Interviewer: A surface of helix and loop mixes oily side chains, charges and exposed backbone, and a binder has to suit them all. Here that surface belongs to the flagellar protein FlgN of Neobacillus thermocopriae, and the binder is a nanobody, numbered sequentially along its chain.

Target: MGSVKLIIRVMETLLEAHKKLLDVAKEERLALVNGDMSAIHSILYRVNSCTDEIQQLEEERKRLIAEYLKENGHAGSAITVEEILDFLVDEEAKTNLNLIASQLRDVINEIRVINDNNQQLIQSSISYIQYSIGMFVSKEPSIGYGPMKTNRFTSLLDAKI

Starting nanobody: QVQLVESGGGLVQAGGSLRLSCTASGRDYVIIAAAWFRQAPGKERDRVSAIEGEEDRTWYHDSVKGRFTISRDNAKNTVYLQMNSLKPEDTAVYYCAAILANLRNPDSARVYWGQGTQVTVSS

Structure prediction before any mutation:
Amino acid sequence: MGSVKLIIRVMETLLEAHKKLLDVAKEERLALVNGDMSAIHSILYRVNSCTDEIQQLEEERKRLIAEYLKENGHAGSAITVEEILDFLVDEEAKTNLNLIASQLRDVINEIRVINDNNQQLIQSSISYIQYSIGMFVSKEPSIGYGPMKTNRFTSLLDAKI
Amino acid sequence: QVQLVESGGGLVQAGGSLRLSCTASGRDYVIIAAAWFRQAPGKERDRVSAIEGEEDRTWYHDSVKGRFTISRDNAKNTVYLQMNSLKPEDTAVYYCAAILANLRNPDSARVYWGQGTQVTVSS
Repeated sequence: MGSVKLIIRVMETLLEAHKKLLDVAKEERLALVNGDMSAIHSILYRVNSCTDEIQQLEEERKRLIAEYLKENGHAGSAITVEEILDFLVDEEAKTNLNLIASQLRDVINEIRVINDNNQQLIQSSISYIQYSIGMFVSKEPSIGYGPMKTNRFTSLLDAKI
Repeated sequence: QVQLVESGGGLVQAGGSLRLSCTASGRDYVIIAAAWFRQAPGKERDRVSAIEGEEDRTWYHDSVKGRFTISRDNAKNTVYLQMNSLKPEDTAVYYCAAILANLRNPDSARVYWGQGTQVTVSS
């Protein structure tokens, strides 16, 4: 009983943490379009902060699933939030978790799209700078350059709601 | 090694009753939660009823409330679905699903599905 409420709460907190990351990704896009390198450096630290928070919440979610299984007599590590939903008898809790999971999937997908666009903008900016310098220094643009960290958590997809 | 085995399906006239059983075959396994699903031809699988926890909390789809009763007997490691006042619309393959855990390996909880049993309700 109480474990399901805690699972709902951590999923809500995950949703809010991902919304913060989405906002940061939108600010990054604007800074890249405007060429605001000072803003980009500040955004990097905020991305790292958001991703650290999301990782901690993912660990808490896994712990709470284990507690739910323990309350029902056994510990288990392979069961996902989506699989637990199939067995929930509290219809309000099931509906709430389904809604939160759907919203989280939507936000994660938005983040993926913006990150892909941001990565393309970064690569274009790097290629342009290298092209300008390389007119006098025979150096190929580095397509595999790793300018901004795009290694973000995809917690909902990994959870297989 | 462990299996969920359904029984009790068959052909029945409208208004009749059937009792489905779903038994976990392994002595070292316990049922943590269980649910009955059904799938009619050409339709998606729908959850019919569920039972969870040591208090045997239950849920029923609106289409079966008052007619179907889920229960379990932990000593027999069995979940039942008592189906009364059957209608032709209840015709489907019924599947049992359960979270089973191995007492010798408590971290081993997994979802298992039965192979299904046909229920046919004639007019």

What do we have to go on?

Designer: Every structure and outcome here is computed by prediction, and none is measured. Each mutant is compared with the baseline, the best design so far. The starting nanobody has no reliably predicted position on FlgN.

Interviewer: Does p.Ala33Gly, in CDR1, affect binding?

Designer: It seems to: predicted binding weakens. Glycine removes a methyl group and loosens the backbone, but neither design docks convincingly, so I can't blame a lost contact.

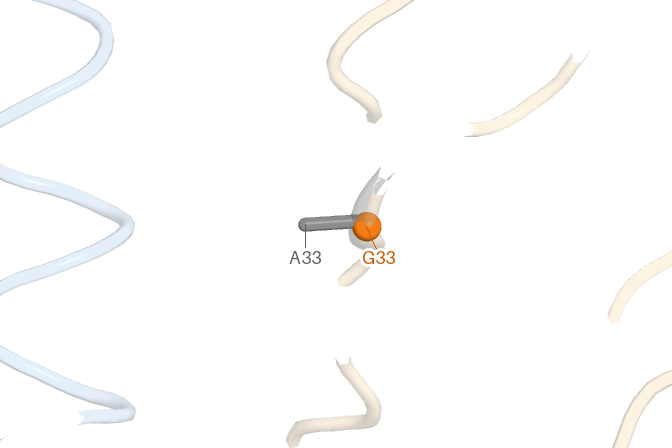
Binder p.Ala33Gly, with no target residue near enough to draw; close-ups show old side chains gray, new ones orange and target residues blue. Each close-up shows one of several predicted models, with close polar atoms joined by dashes; a bond that most other predictions lack is treated as absent in the text.

Interviewer: How would you describe the impact of p.Ile32Asn in CDR1 with p.Val111Trp in CDR3?

Designer: Negative, the prediction says. One hydrophobic side chain turns polar and another grows much larger. The placement stays uncertain, and their effects can't be separated.

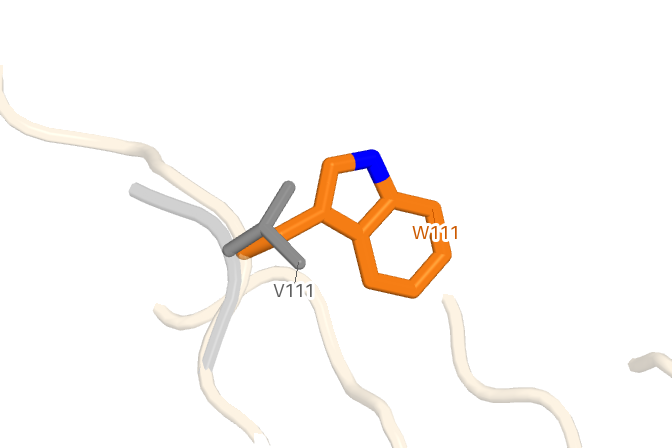
Binder p.Val111Trp, with no target residue within drawing range.

Interviewer: Does p.Ala50Glu, in CDR2, push affinity up or down?

Designer: Down, in the model. A charged side chain may be hard to accommodate in alanine's space, though there are no dependable contacts to check.

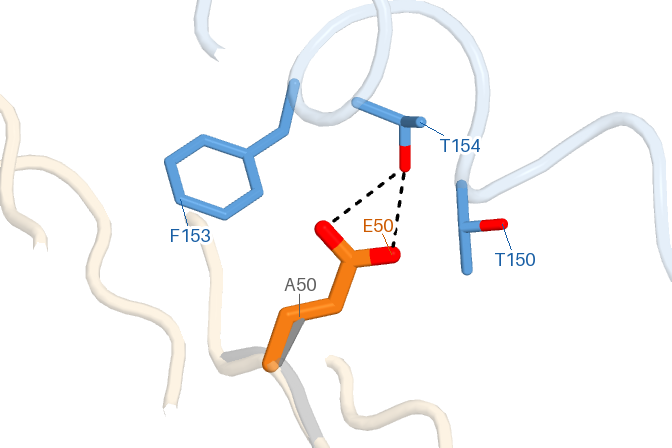
Binder p.Ala50Glu with target Thr150, Phe153 and Thr154.

Interviewer: Do p.Ile32Phe and p.Ala34Leu together change anything?

Designer: They seem to weaken predicted binding. Both add bulk to CDR1, and the nanobody still finds no settled position.

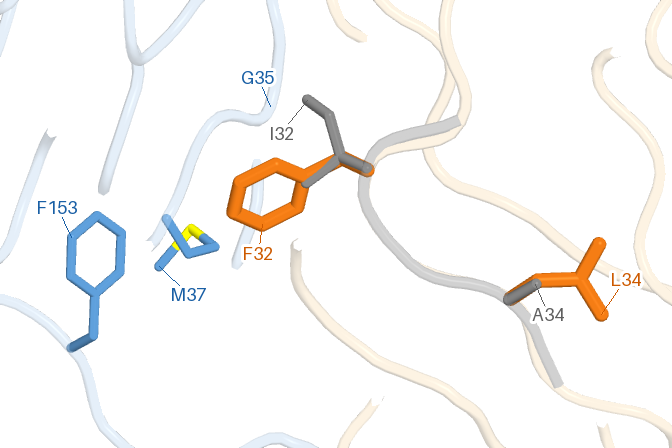
Binder p.Ile32Phe and p.Ala34Leu with target Gly35, Met37 and Phe153.

Interviewer: What is the impact of p.Arg57Lys in CDR2 with p.Asp107Arg in CDR3?

Designer: Most likely negative for modelled binding. The first keeps a positive charge and the second reverses a negative one. No trustworthy interface shows which matters.

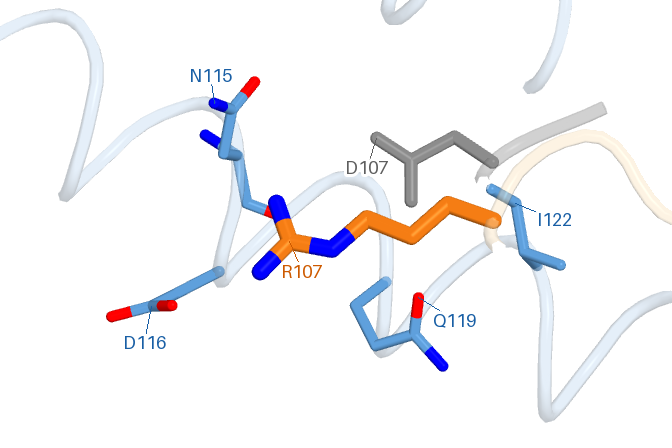
Binder p.Asp107Arg with target Asn115, Asp116, Gln119 and Ile122.

Interviewer: Which way does p.Ala109Ser, in CDR3, move affinity?

Designer: Neither way, by the prediction. It adds only a hydroxyl, and the docking remains unresolved.

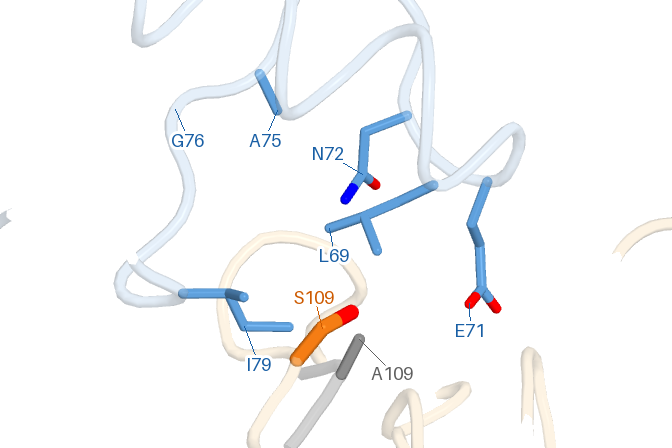
Binder p.Ala109Ser with target Leu69, Glu71, Asn72 and Ile79.

Interviewer: Tell me whether p.Asp107Trp affects binding.

Designer: Predicted binding weakens. A large aromatic ring replaces a small acid without establishing a reliable interface, so the cause is unclear.

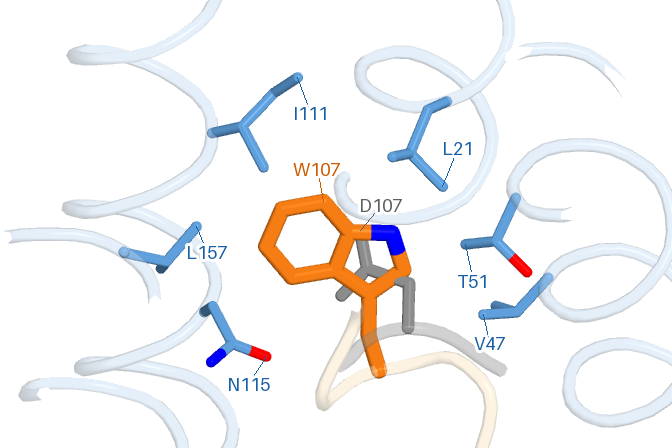
Binder p.Asp107Trp with target Leu21, Val47, Ile111 and Leu157.

Interviewer: And the impact of p.Ala35Thr, in CDR1?

Designer: Negligible, as computed. A defined pose does appear, with Thr35 hydrogen-bonding to the backbone of target Asp86 and resting against target Phe87. That brings no clear gain, so the starting design remains the baseline.

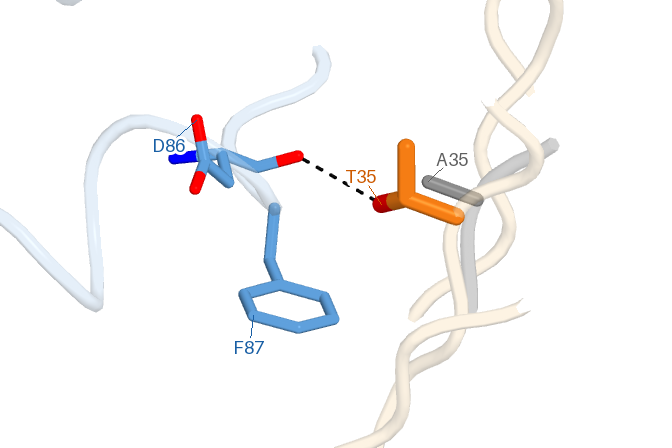
Binder p.Ala35Thr with target Asp86 and Phe87.

Interviewer: Does p.Pro106Thr, in CDR3, send affinity up or down?

Designer: Up, the model suggests. Where the baseline has no settled pose, this mutant docks with Thr106 against target Asn72. Removing proline's ring may let the loop adapt to that polar surface. This becomes the baseline.

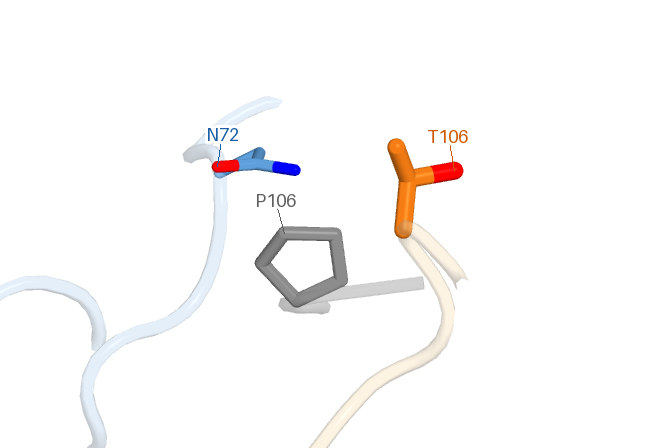
Binder p.Pro106Thr with target Asn72.

Interviewer: Does p.Ala33Leu, with p.Thr58Val in CDR2, alter binding?

Designer: Predicted binding weakens sharply. In the baseline, Ala33 lies against target Phe87 and Thr58 only grazes target Val89. The mutant loses its defined pose. Leucine may crowd Phe87, but the loss of threonine's hydroxyl could also contribute.

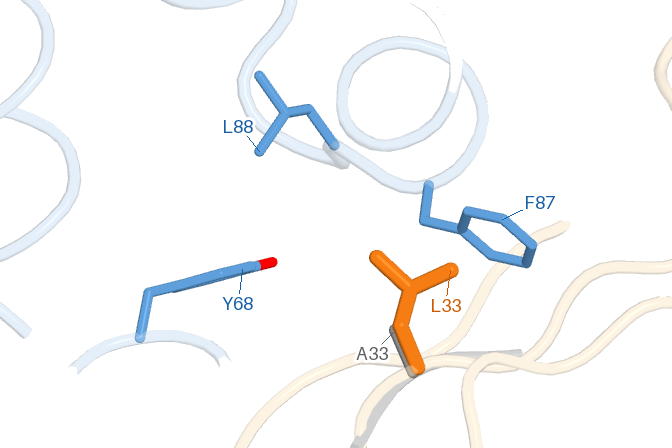
Binder p.Ala33Leu with target Tyr68, Phe87 and Leu88.

Interviewer: How would you describe the impact of p.Ala33Pro?

Designer: Strongly positive, in the prediction. Pro33 keeps alanine's contact with target Phe87 and also reaches target Leu69. Binder Glu52 loses a hydrogen bond to target Tyr68, and binder Thr106 leaves target Asn72, evidently at an affordable cost. I infer that a compact, rigid ring suits this hydrophobic spot, which fits the poorer showing of glycine and of the leucine-containing mutant. Pro33 joins the baseline.

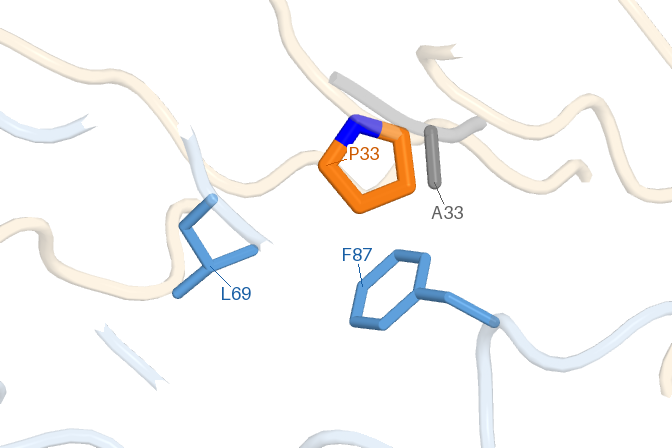
Binder p.Ala33Pro with target Leu69 and Phe87.

Interviewer: Up or down for p.Arg57Tyr?

Designer: Far down, as modelled. Arg57 packs against target Val89, which tyrosine only brushes. Binder Ile32 gains contact with target Asn72, and binder Glu54 with target Glu71, but binder Ala109 loses its packing and backbone hydrogen bond to Glu71. Arginine's flexible chain may fit Val89 in a way that a stiff ring cannot.

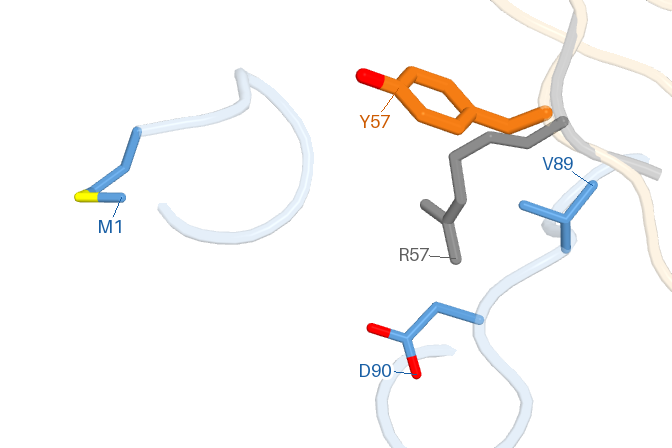
Binder p.Arg57Tyr with target Met1, Val89 and Asp90.

Interviewer: Does p.Glu52Ile, in CDR2, affect binding?

Designer: It seems to: predicted binding drops steeply. Glu52 sits against target Val89, so a hydrophobic replacement looks reasonable, yet with isoleucine the pose becomes uncertain. Its branched shape or lack of charge could be responsible.

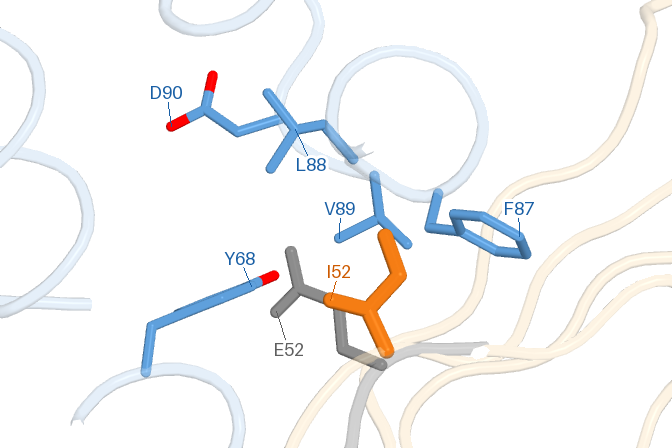
Binder p.Glu52Ile with target Tyr68, Phe87, Leu88 and Val89.

Interviewer: What is the impact of p.Glu52Met?

Designer: Strongly negative in the model, and again no reliable pose survives. Methionine is unbranched and close to glutamate in length, so branching can't explain both results. The carboxylate probably matters, though the Val89 contact doesn't show why.

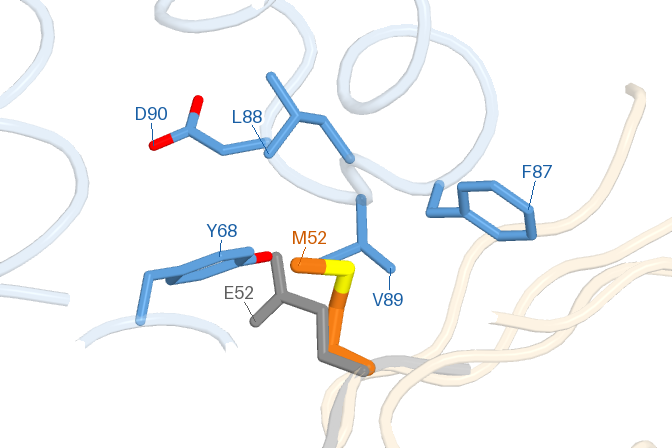
Binder p.Glu52Met with target Tyr68, Phe87, Leu88 and Val89.

Interviewer: Which way does affinity go with p.Val30Arg in CDR1 plus p.Asp107Asn?

Designer: Up, by the prediction. Neither valine nor arginine at position 30 touches the target consistently. Asp107 doesn't either, whereas Asn107 hydrogen-bonds to the backbone of target Ala78, and binder Thr106 regains target Asn72. A small amide can donate a hydrogen bond, unlike a carboxylate, and may fit better than the bulky arginine or tryptophan did. Still, neither mutation is isolated, so the credit is shared. Both enter the baseline.

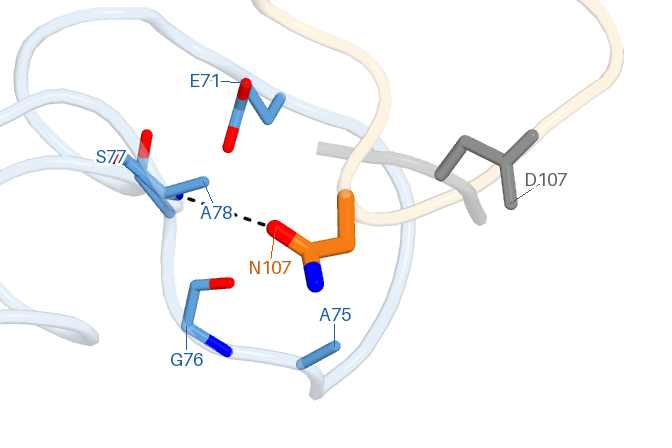
Binder p.Asp107Asn with target Glu71, Gly76, Ser77 and Ala78.

Interviewer: Tell me whether p.Glu54Arg, in CDR2, affects binding.

Designer: Predicted binding weakens greatly. Glu54 forms a salt bridge with target Lys70. Arginine still packs there and gains a hydrogen bond to target Ser3, but it puts positive beside positive, the likely problem. CDR3 suffers too: Leu103 loses its backbone hydrogen bond to target Asn72, and Ala109 its packing on target Glu71.

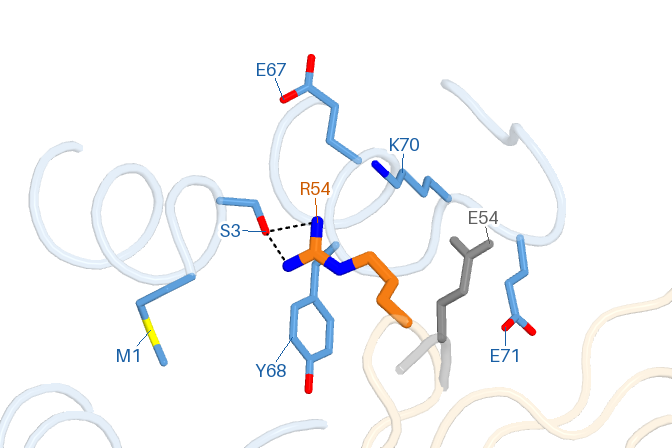
Binder p.Glu54Arg with target Ser3, Glu67, Lys70 and Glu71.

Interviewer: And the impact of p.Ala50Arg with p.Ala97Leu, in CDR3?

Designer: Strongly negative, as computed. Ala50 lightly touches target Phe87 and Val89, while Ala97 packs against Phe87. With both enlarged, the model can't place the nanobody confidently. Crowding is plausible, and would fit the earlier glutamate at position 50, but either mutation could be responsible.

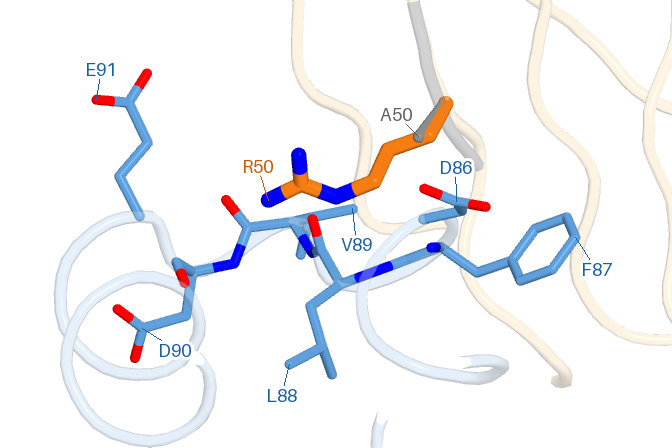
Binder p.Ala50Arg with target Asp86, Phe87, Val89 and Glu91.

Interviewer: Which design comes out best overall?

Designer: The one carrying p.Val30Arg, p.Ala33Pro, p.Pro106Thr and p.Asp107Asn. It is predicted to bind far better than the start, with a confidently modelled interface.

Final nanobody: QVQLVESGGGLVQAGGSLRLSCTASGRDYRIIPAAWFRQAPGKERDRVSAIEGEEDRTWYHDSVKGRFTISRDNAKNTVYLQMNSLKPEDTAVYYCAAILANLRNTNSARVYWGQGTQVTVSS

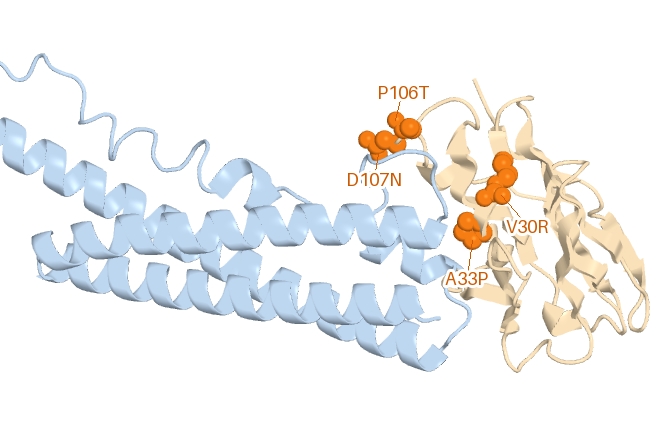
The final complex, with target pale blue, binder pale orange and side chains that differ from the start as orange spheres.

Interviewer: So what does this target want from a binder?

Designer: The predictions favor a close hydrophobic fit around target Phe87, supplied by binder Pro33, Ala35, Ala97, Ile99 and Val111. Binder Ile32, Pro33 and Ile99 cover target Leu69.

Around that core, they favor an acid at binder position 54 facing target Lys70, and binder Glu52, Arg57 and Trp59 against target Val89, with Trp59 also hydrogen-bonding to target Glu91. From the framework, Phe37 rests on target Asp86, and Arg47 bonds to the backbone of target Asp86 and Leu88, despite the like charge of target Lys94 nearby.

In CDR3, small polar side chains appear to suit the target's loop, with Thr106 at its Asn72 and Asn107 at its Ala78. The backbones of binder Leu103 and Ala109 add hydrogen bonds to target Asn72 and Glu71.

The predictions argue against long side chains crowding target Phe87 and, on the binder, against glycine at 33, hydrophobic replacements at 52, a positive charge at 54 and tyrosine at 57.